# Substitutions in a minibinder against LemA

Target, the LemA protein from Hyphomicrobiales (possibly a single domain of it): MEWHWFALLALVGAGLMIWHAFNRLGALDSRCDRAFADIDVQLKHRHNLLPNLLETVRAFANQELEILGKVTAARGAALGAQTPEQVMAAEADLSVGLARLMAVVESYPQLQSSAHFQQLRMEISDAENKIAASRRFFNASVDEYNATLRQFPANFVANLARHHRRRTFFDIGVERVLLDEAPVLKF

Starting minibinder, 64 residues: DDAETAAMAELFLSKLQRAKDTGSKADREDAKFLLKQLRKRYRKSGDEASYEKLKRAFRRVLGD

In silico complex, binder last:
Amino acid sequence: MEWHWFALLALVGAGLMIWHAFNRLGALDSRCDRAFADIDVQLKHRHNLLPNLLETVRAFANQELEILGKVTAARGAALGAQTPEQVMAAEADLSVGLARLMAVVESYPQLQSSAHFQQLRMEISDAENKIAASRRFFNASVDEYNATLRQFPANFVANLARHHRRRTFFDIGVERVLLDEAPVLKF
Amino acid sequence: DDAETAAMAELFLSKLQRAKDTGSKADREDAKFLLKQLRKRYRKSGDEASYEKLKRAFRRVLGD
């Protein structure tokens, strides 16, 4: 008599736990999507600043065609990237090229004294910091999602949700996160 | 590192402002998560005052 009441309570409790895990995974997946979109916004902002920067440097340091060409090519590669891995690699190359360009520019006092160049340099630096912050937000979001996927009952729910959320895994960095779980990648 | 933490705080304030303006539950949850991450960074650097300032901003905007 009393045992079927305890069994019913246990079933309700298990159902609530599974329902909460399902909703939690959905919320974490959506946060990864938003975090990746935040990175994309900051990358586009940096890309919009680059033509003005390159033109300004060219006006004062036109003999630096090699480094200006490398940064221009890296920007083109970054704009053409299709996958998150390609984006990350191309944006890393661009950051290296910009660092080299800034080091070379130190040899040009008239460029250093230009208020226009200094404003552009500060805007690029601000964009780099915002990209870094957005990447940390994304990595933290992915870390929590991955940790949750390995825990009961979410690991059970993930098999079920895979059938209901197949398109969500392919849309954003969640797909990249799942691939990173399978292979061990070092950054 | 301090510059990245400042940029994370700016991202937090941006999410907080959007949550206030639009009532977005997603931006509120993102702000809450960012506040947790900022707590870790400020405790590591020993700057509890900056964390408490951001925590008060969160409560003021979304707690009321």

The site lies on target helices, where Ala132, Ala133, Phe137 and Ala140 form a nonpolar patch among polar residues including Arg31, Arg34, Asp38, Asn129, Lys130 and Arg136. The binder meets it with helices 1 and 2.

All structures and binding changes here are computed rather than measured, reflecting how a structure prediction model rates each variant's interface. Each round makes substitutions in the current lead, the best binder so far.

## 1. Phe33 to Asn

Binder Phe33, in helix 2, rests against target Arg31, Phe137, Ala140 and Ser141. In predicted binding, Phe33 to Asn makes the design far inferior to the starting one, which remains the current lead. The model cannot place the variant with confidence, probably because a small polar amide cannot replace the ring's broad nonpolar contact.

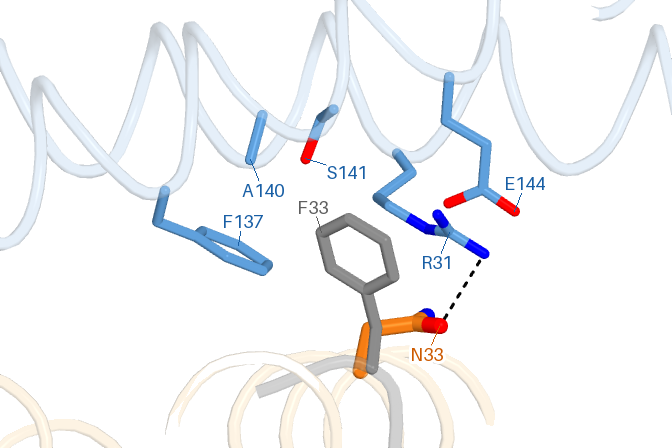
Phe33 to Asn, with the old side chain in gray, the new one in orange, and target Arg31, Phe137, Ala140, Ser141 and Glu144 in blue. Dashes in these pictures mark polar contacts in a single prediction; the discussion ignores those that don't recur across predictions.

## 2. Ala26 to Ile

Binder Ala26, in helix 2, touches target Arg34. What Ala26 to Ile produces is weaker predicted binding, so alanine stays. Isoleucine still meets Arg34, and the contacts alone do not explain the loss; its branched bulk may fit less comfortably there.

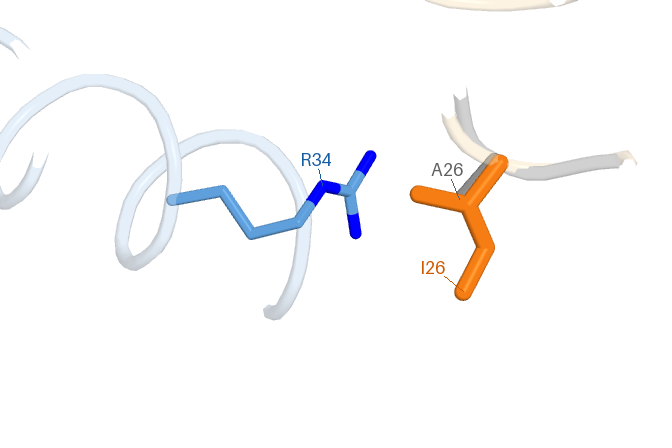
Ala26 to Ile beside target Arg34, with the old binder laid onto the new pose.

## 3. Phe33 to Tyr

This substitution adds a hydroxyl to the binder ring that lies against target Phe137 and its neighbors. The result is likely a far poorer binder than the current lead, and it is discarded. No reliable pose emerges. Aromatic character alone seems insufficient, perhaps because the hydroxyl lacks room or a hydrogen-bond partner.

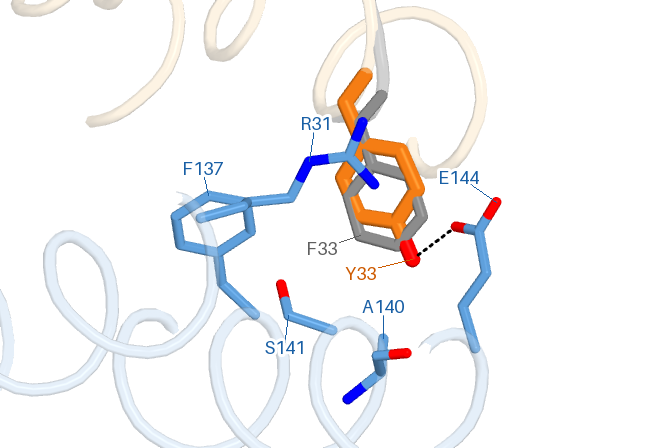
Phe33 to Tyr among target Arg31, Phe137, Ala140, Ser141 and Glu144.

## 4. Ala7 to Glu, Ala26 to Arg, Phe33 to Val

Binder Ala7, in helix 1, touches target Asn129, while binder Ala26 meets target Arg34 and binder Phe33 covers the patch around target Phe137. For this variant, we'd expect binding far weaker than the current lead's, and nothing is kept. Its placement is uncertain. Losing the ring fits the earlier results at position 33, but the added charges could also contribute.

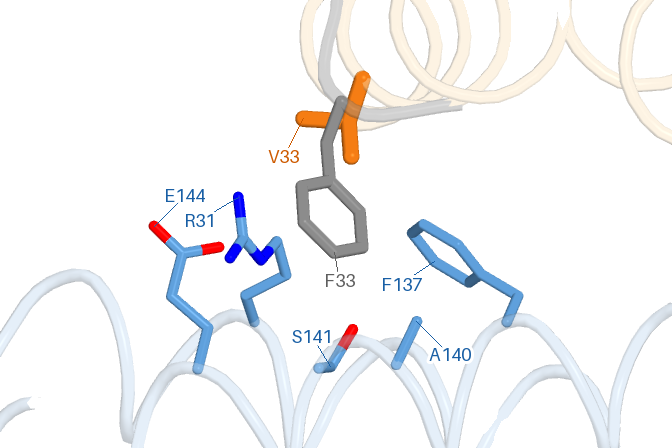
Phe33 to Val among target Arg31, Phe137, Ala140, Ser141 and Glu144.

## 5. Glu4 to Tyr

Binder Glu4, in helix 1, lies against target Ala132 and Arg136 and forms a salt bridge with the latter. Given Glu4 to Tyr, the model expects greatly diminished binding, so glutamate stays. No dependable arrangement is found, plausibly because a neutral ring cannot supply the charge that pairs with the arginine.

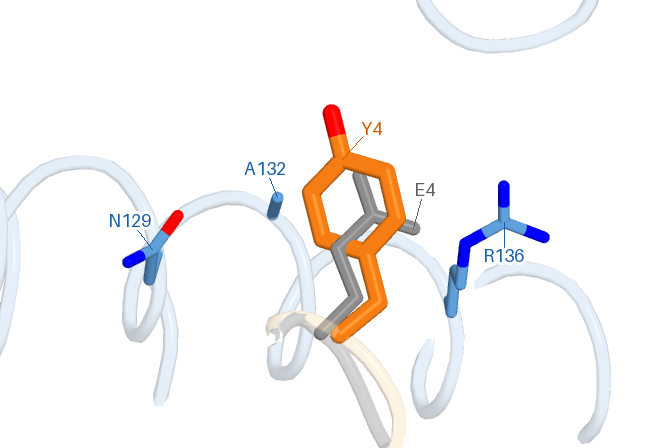
Glu4 to Tyr near target Asn129, Ala132 and Arg136.

## 6. Gln37 to Arg

Binder Gln37, in helix 2, contacts target Ala140. Following Gln37 to Arg, the design is predicted to bind more weakly and is set aside. Arginine keeps that contact, so the cause is unclear, though extra positive charge may suit this arginine-rich site poorly.

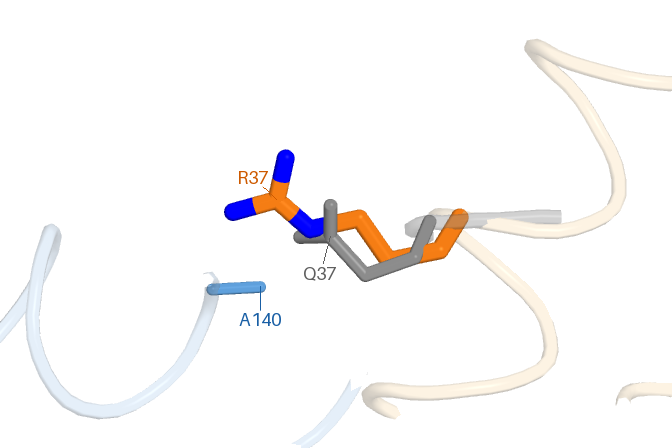
Gln37 to Arg beside target Ala140.

## 7. Ala3 to Gly, Glu48 to Asp, Phe58 to Gln

Binder Ala3, in helix 1, grazes target Asn129; binder Glu48 and Phe58, in helix 3, make no lasting target contact. Together, the substitutions make the design superior in predicted binding, and it becomes the current lead. Gly3 likewise only brushes the target, and the other two stay out of the interface. The contacts do not explain the gain, and no single substitution can be credited.

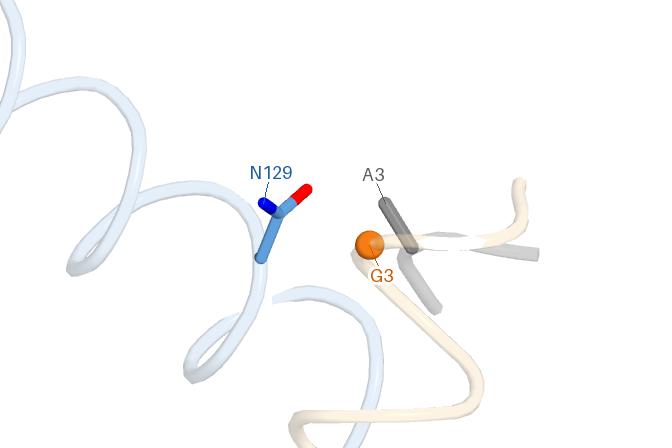
Ala3 to Gly near target Asn129.

## 8. Asp1 to Ser, Asp30 to Asn, Glu52 to Arg

Binder Asp30, in helix 2, forms a salt bridge with target Arg34 and touches target Phe137. Binder Asp1, at the N-terminus, and Glu52, in helix 3, have no stable target partners. The variant is likely a far poorer binder than the current lead and is dropped.

Asn30 only skims target Arg31, Arg34 and Phe137. Binder Met8 loses target Arg136 and binder Ala26 loses target Arg34, although binder Lys15 now reaches target Phe137. The missing salt bridge is a plausible cause, but this round does not isolate it.

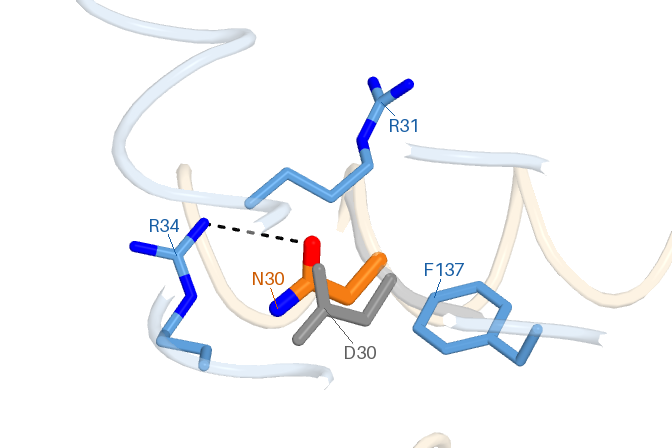
Asp30 to Asn near target Arg31, Arg34 and Phe137.

## 9. Asp2 to Ala

Binder Asp2, at the start of helix 1, does not consistently touch the target. Asp2 to Ala is predicted to be about on par with the current lead, which is retained. Alanine also stays out of the interface. Binder Met8 loses its contact with target Arg136, apparently at little cost.

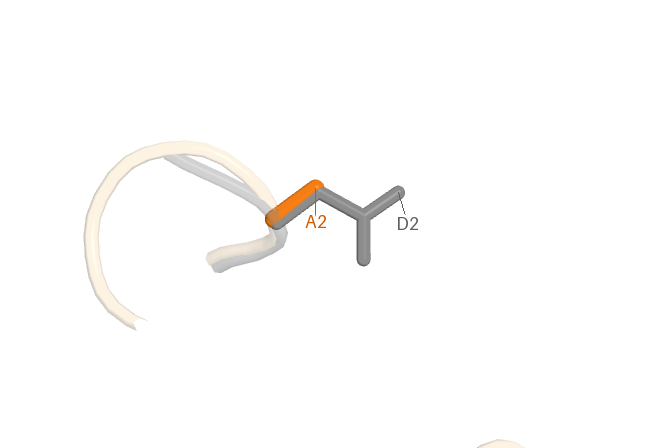
Asp2 to Ala, with no target residue close enough to be drawn.

## 10. Glu4 to Tyr, Lys15 to Ser, Asp30 to Gln

Binder Glu4, Lys15 (helix 1) and Asp30 form salt bridges with target Arg136, Asp38 and Arg34, respectively. For this variant, we'd expect much weaker binding, and the current lead stands. The model settles on no trustworthy pose, probably because neutral side chains cannot keep those charge pairs. Glu4 to Tyr alone causes a large loss in round 5, so the cost of the other two is unknown.

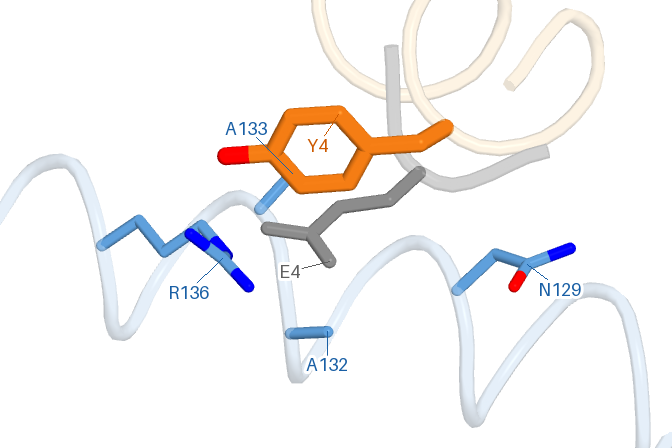
Glu4 to Tyr near target Asn129, Ala132, Ala133 and Arg136.

## 11. Asp1 to Ser

Binder Asp1 sits in the N-terminal loop without a regular target contact. Given Asp1 to Ser, the model expects improved binding, and the variant becomes the current lead. Serine gains no lasting contact, so any benefit is presumably indirect, perhaps through the start of helix 1. This points to the other substitutions as the source of the loss in round 8.

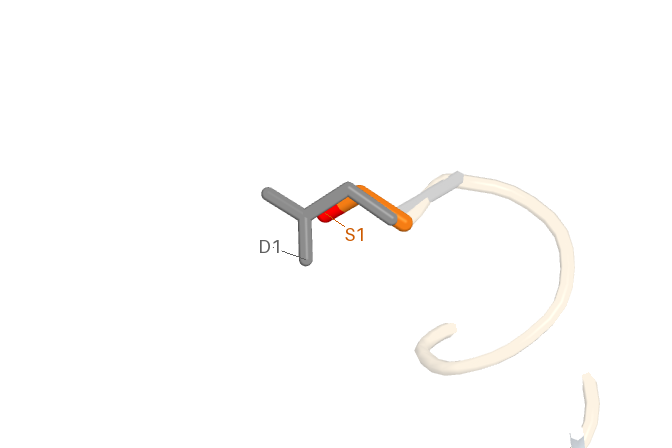
Asp1 to Ser, with no target residue near enough to be shown.

## 12. Arg41 to Met

Binder Arg41, in helix 2, lies against target Arg136, bringing positive charges close together. Following Arg41 to Met, the design is predicted to bind more strongly and takes over as the current lead. Methionine still rests on Arg136, likely preserving the close fit while removing the repulsion.

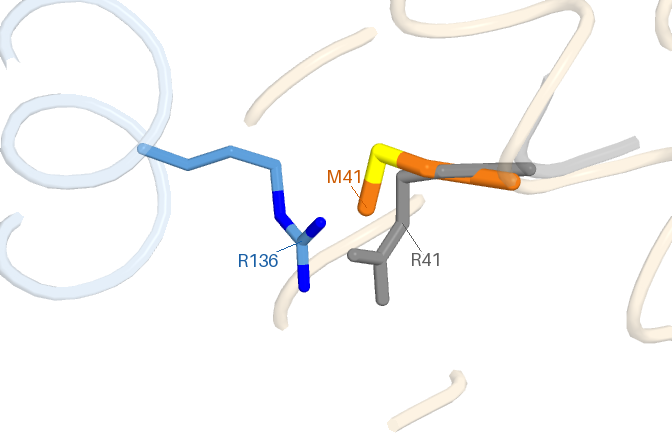
Arg41 to Met beside target Arg136.

## 13. Glu10 to Met, Leu11 to Met, Ala26 to Gly

In the current lead's helix 1, Glu10 forms a salt bridge with target Lys130 and Leu11 touches target Phe137; binder Ala26 meets target Arg34. What these substitutions produce is essentially unaltered predicted binding, and they are not carried forward.

Met10 has no persistent target contact and Gly26 only grazes target Arg34, but Met11 spreads across target Ala133, Ser134 and Phe137. Binder Met8 and Asp30 also gain packing against target Phe137 and Arg34, respectively. Gains and losses may cancel, or each may be small.

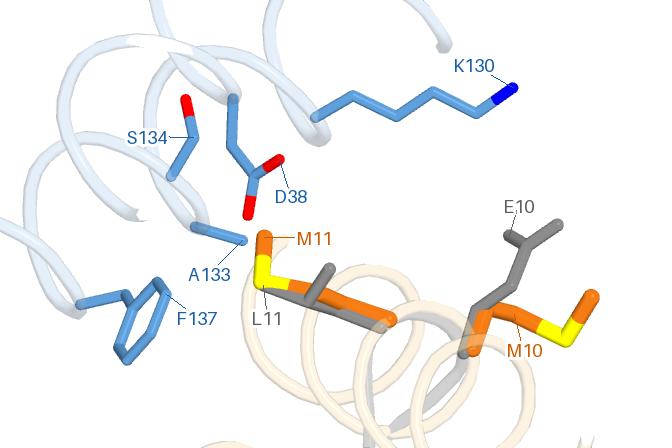
Leu11 to Met and Glu10 to Met near target Asp38, Lys130, Ala133, Ser134 and Phe137.

## 14. Glu4 to Phe

Binder Glu4 now touches target Ala132 and Ala133 while pairing with target Arg136. In modelled binding, Glu4 to Phe makes the design far inferior to the current lead, so glutamate remains. As with tyrosine, no convincing pose appears, suggesting that this position needs the negative charge, cannot accommodate a ring, or both.

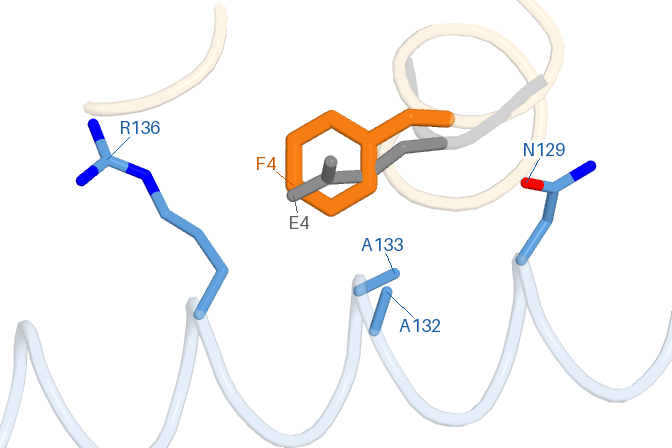
Glu4 to Phe near target Asn129, Ala132, Ala133 and Arg136.

## 15. Ala7 to His

Binder Ala7 sits against target Asn129 and Lys130. Ala7 to His yields much weaker predicted binding and is not adopted. Histidine keeps those contacts and adds a hydrogen bond to target Asp126, so the contacts do not account for the drop. The larger side chain may crowd a spot where the helices approach closely.

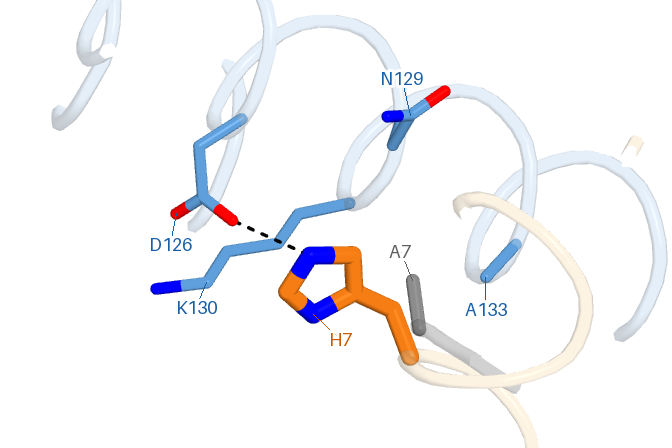
Ala7 to His among target Asp126, Asn129, Lys130 and Ala133.

## The final design

The best design is the one from round 12: SDGETAAMAELFLSKLQRAKDTGSKADREDAKFLLKQLRKMYRKSGDDASYEKLKRAQRRVLGD

It carries Asp1 to Ser, Ala3 to Gly, Arg41 to Met, Glu48 to Asp and Phe58 to Gln. Its interface is modelled with confidence, and its predicted binding is far better than the starting design's.

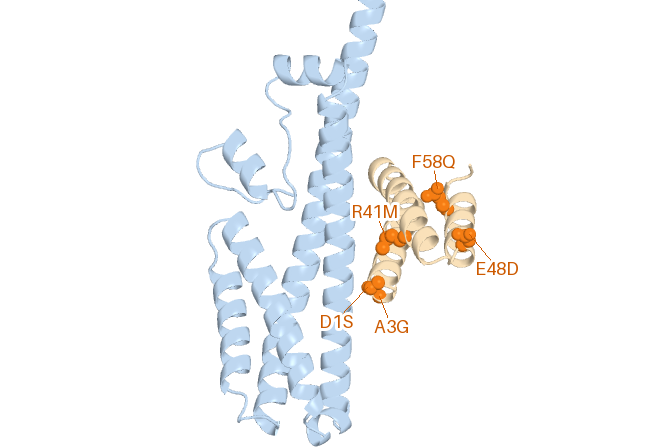
The final complex, with the target in pale blue, the binder in pale orange, and side chains that differ from the start as orange spheres.

## What this target wants from a binder

The predictions favor a nonpolar center flanked by acidic partners for the target's arginines. Binder position 33 does best as phenylalanine, which joins binder Leu11 and Leu34 around target Phe137. Binder Glu4 pairs with target Arg136, and binder Asp30 with target Arg34, although the evidence for Asp30 comes only from combined substitutions. The salt bridges of binder Glu10 and Lys15 are not tested alone, and the former appears replaceable alongside other changes.

Elsewhere on the binder, the predictions favor neutral methionine over arginine at 41, glutamine over arginine at 37, and small side chains at 7 and 26. Substitutions outside the interface, such as serine at 1, can also help. The changes to avoid are smaller or more polar replacements at 33, even tyrosine; aromatic rings at 4; added bulk at 7 or 26; and positive charge facing target Arg136.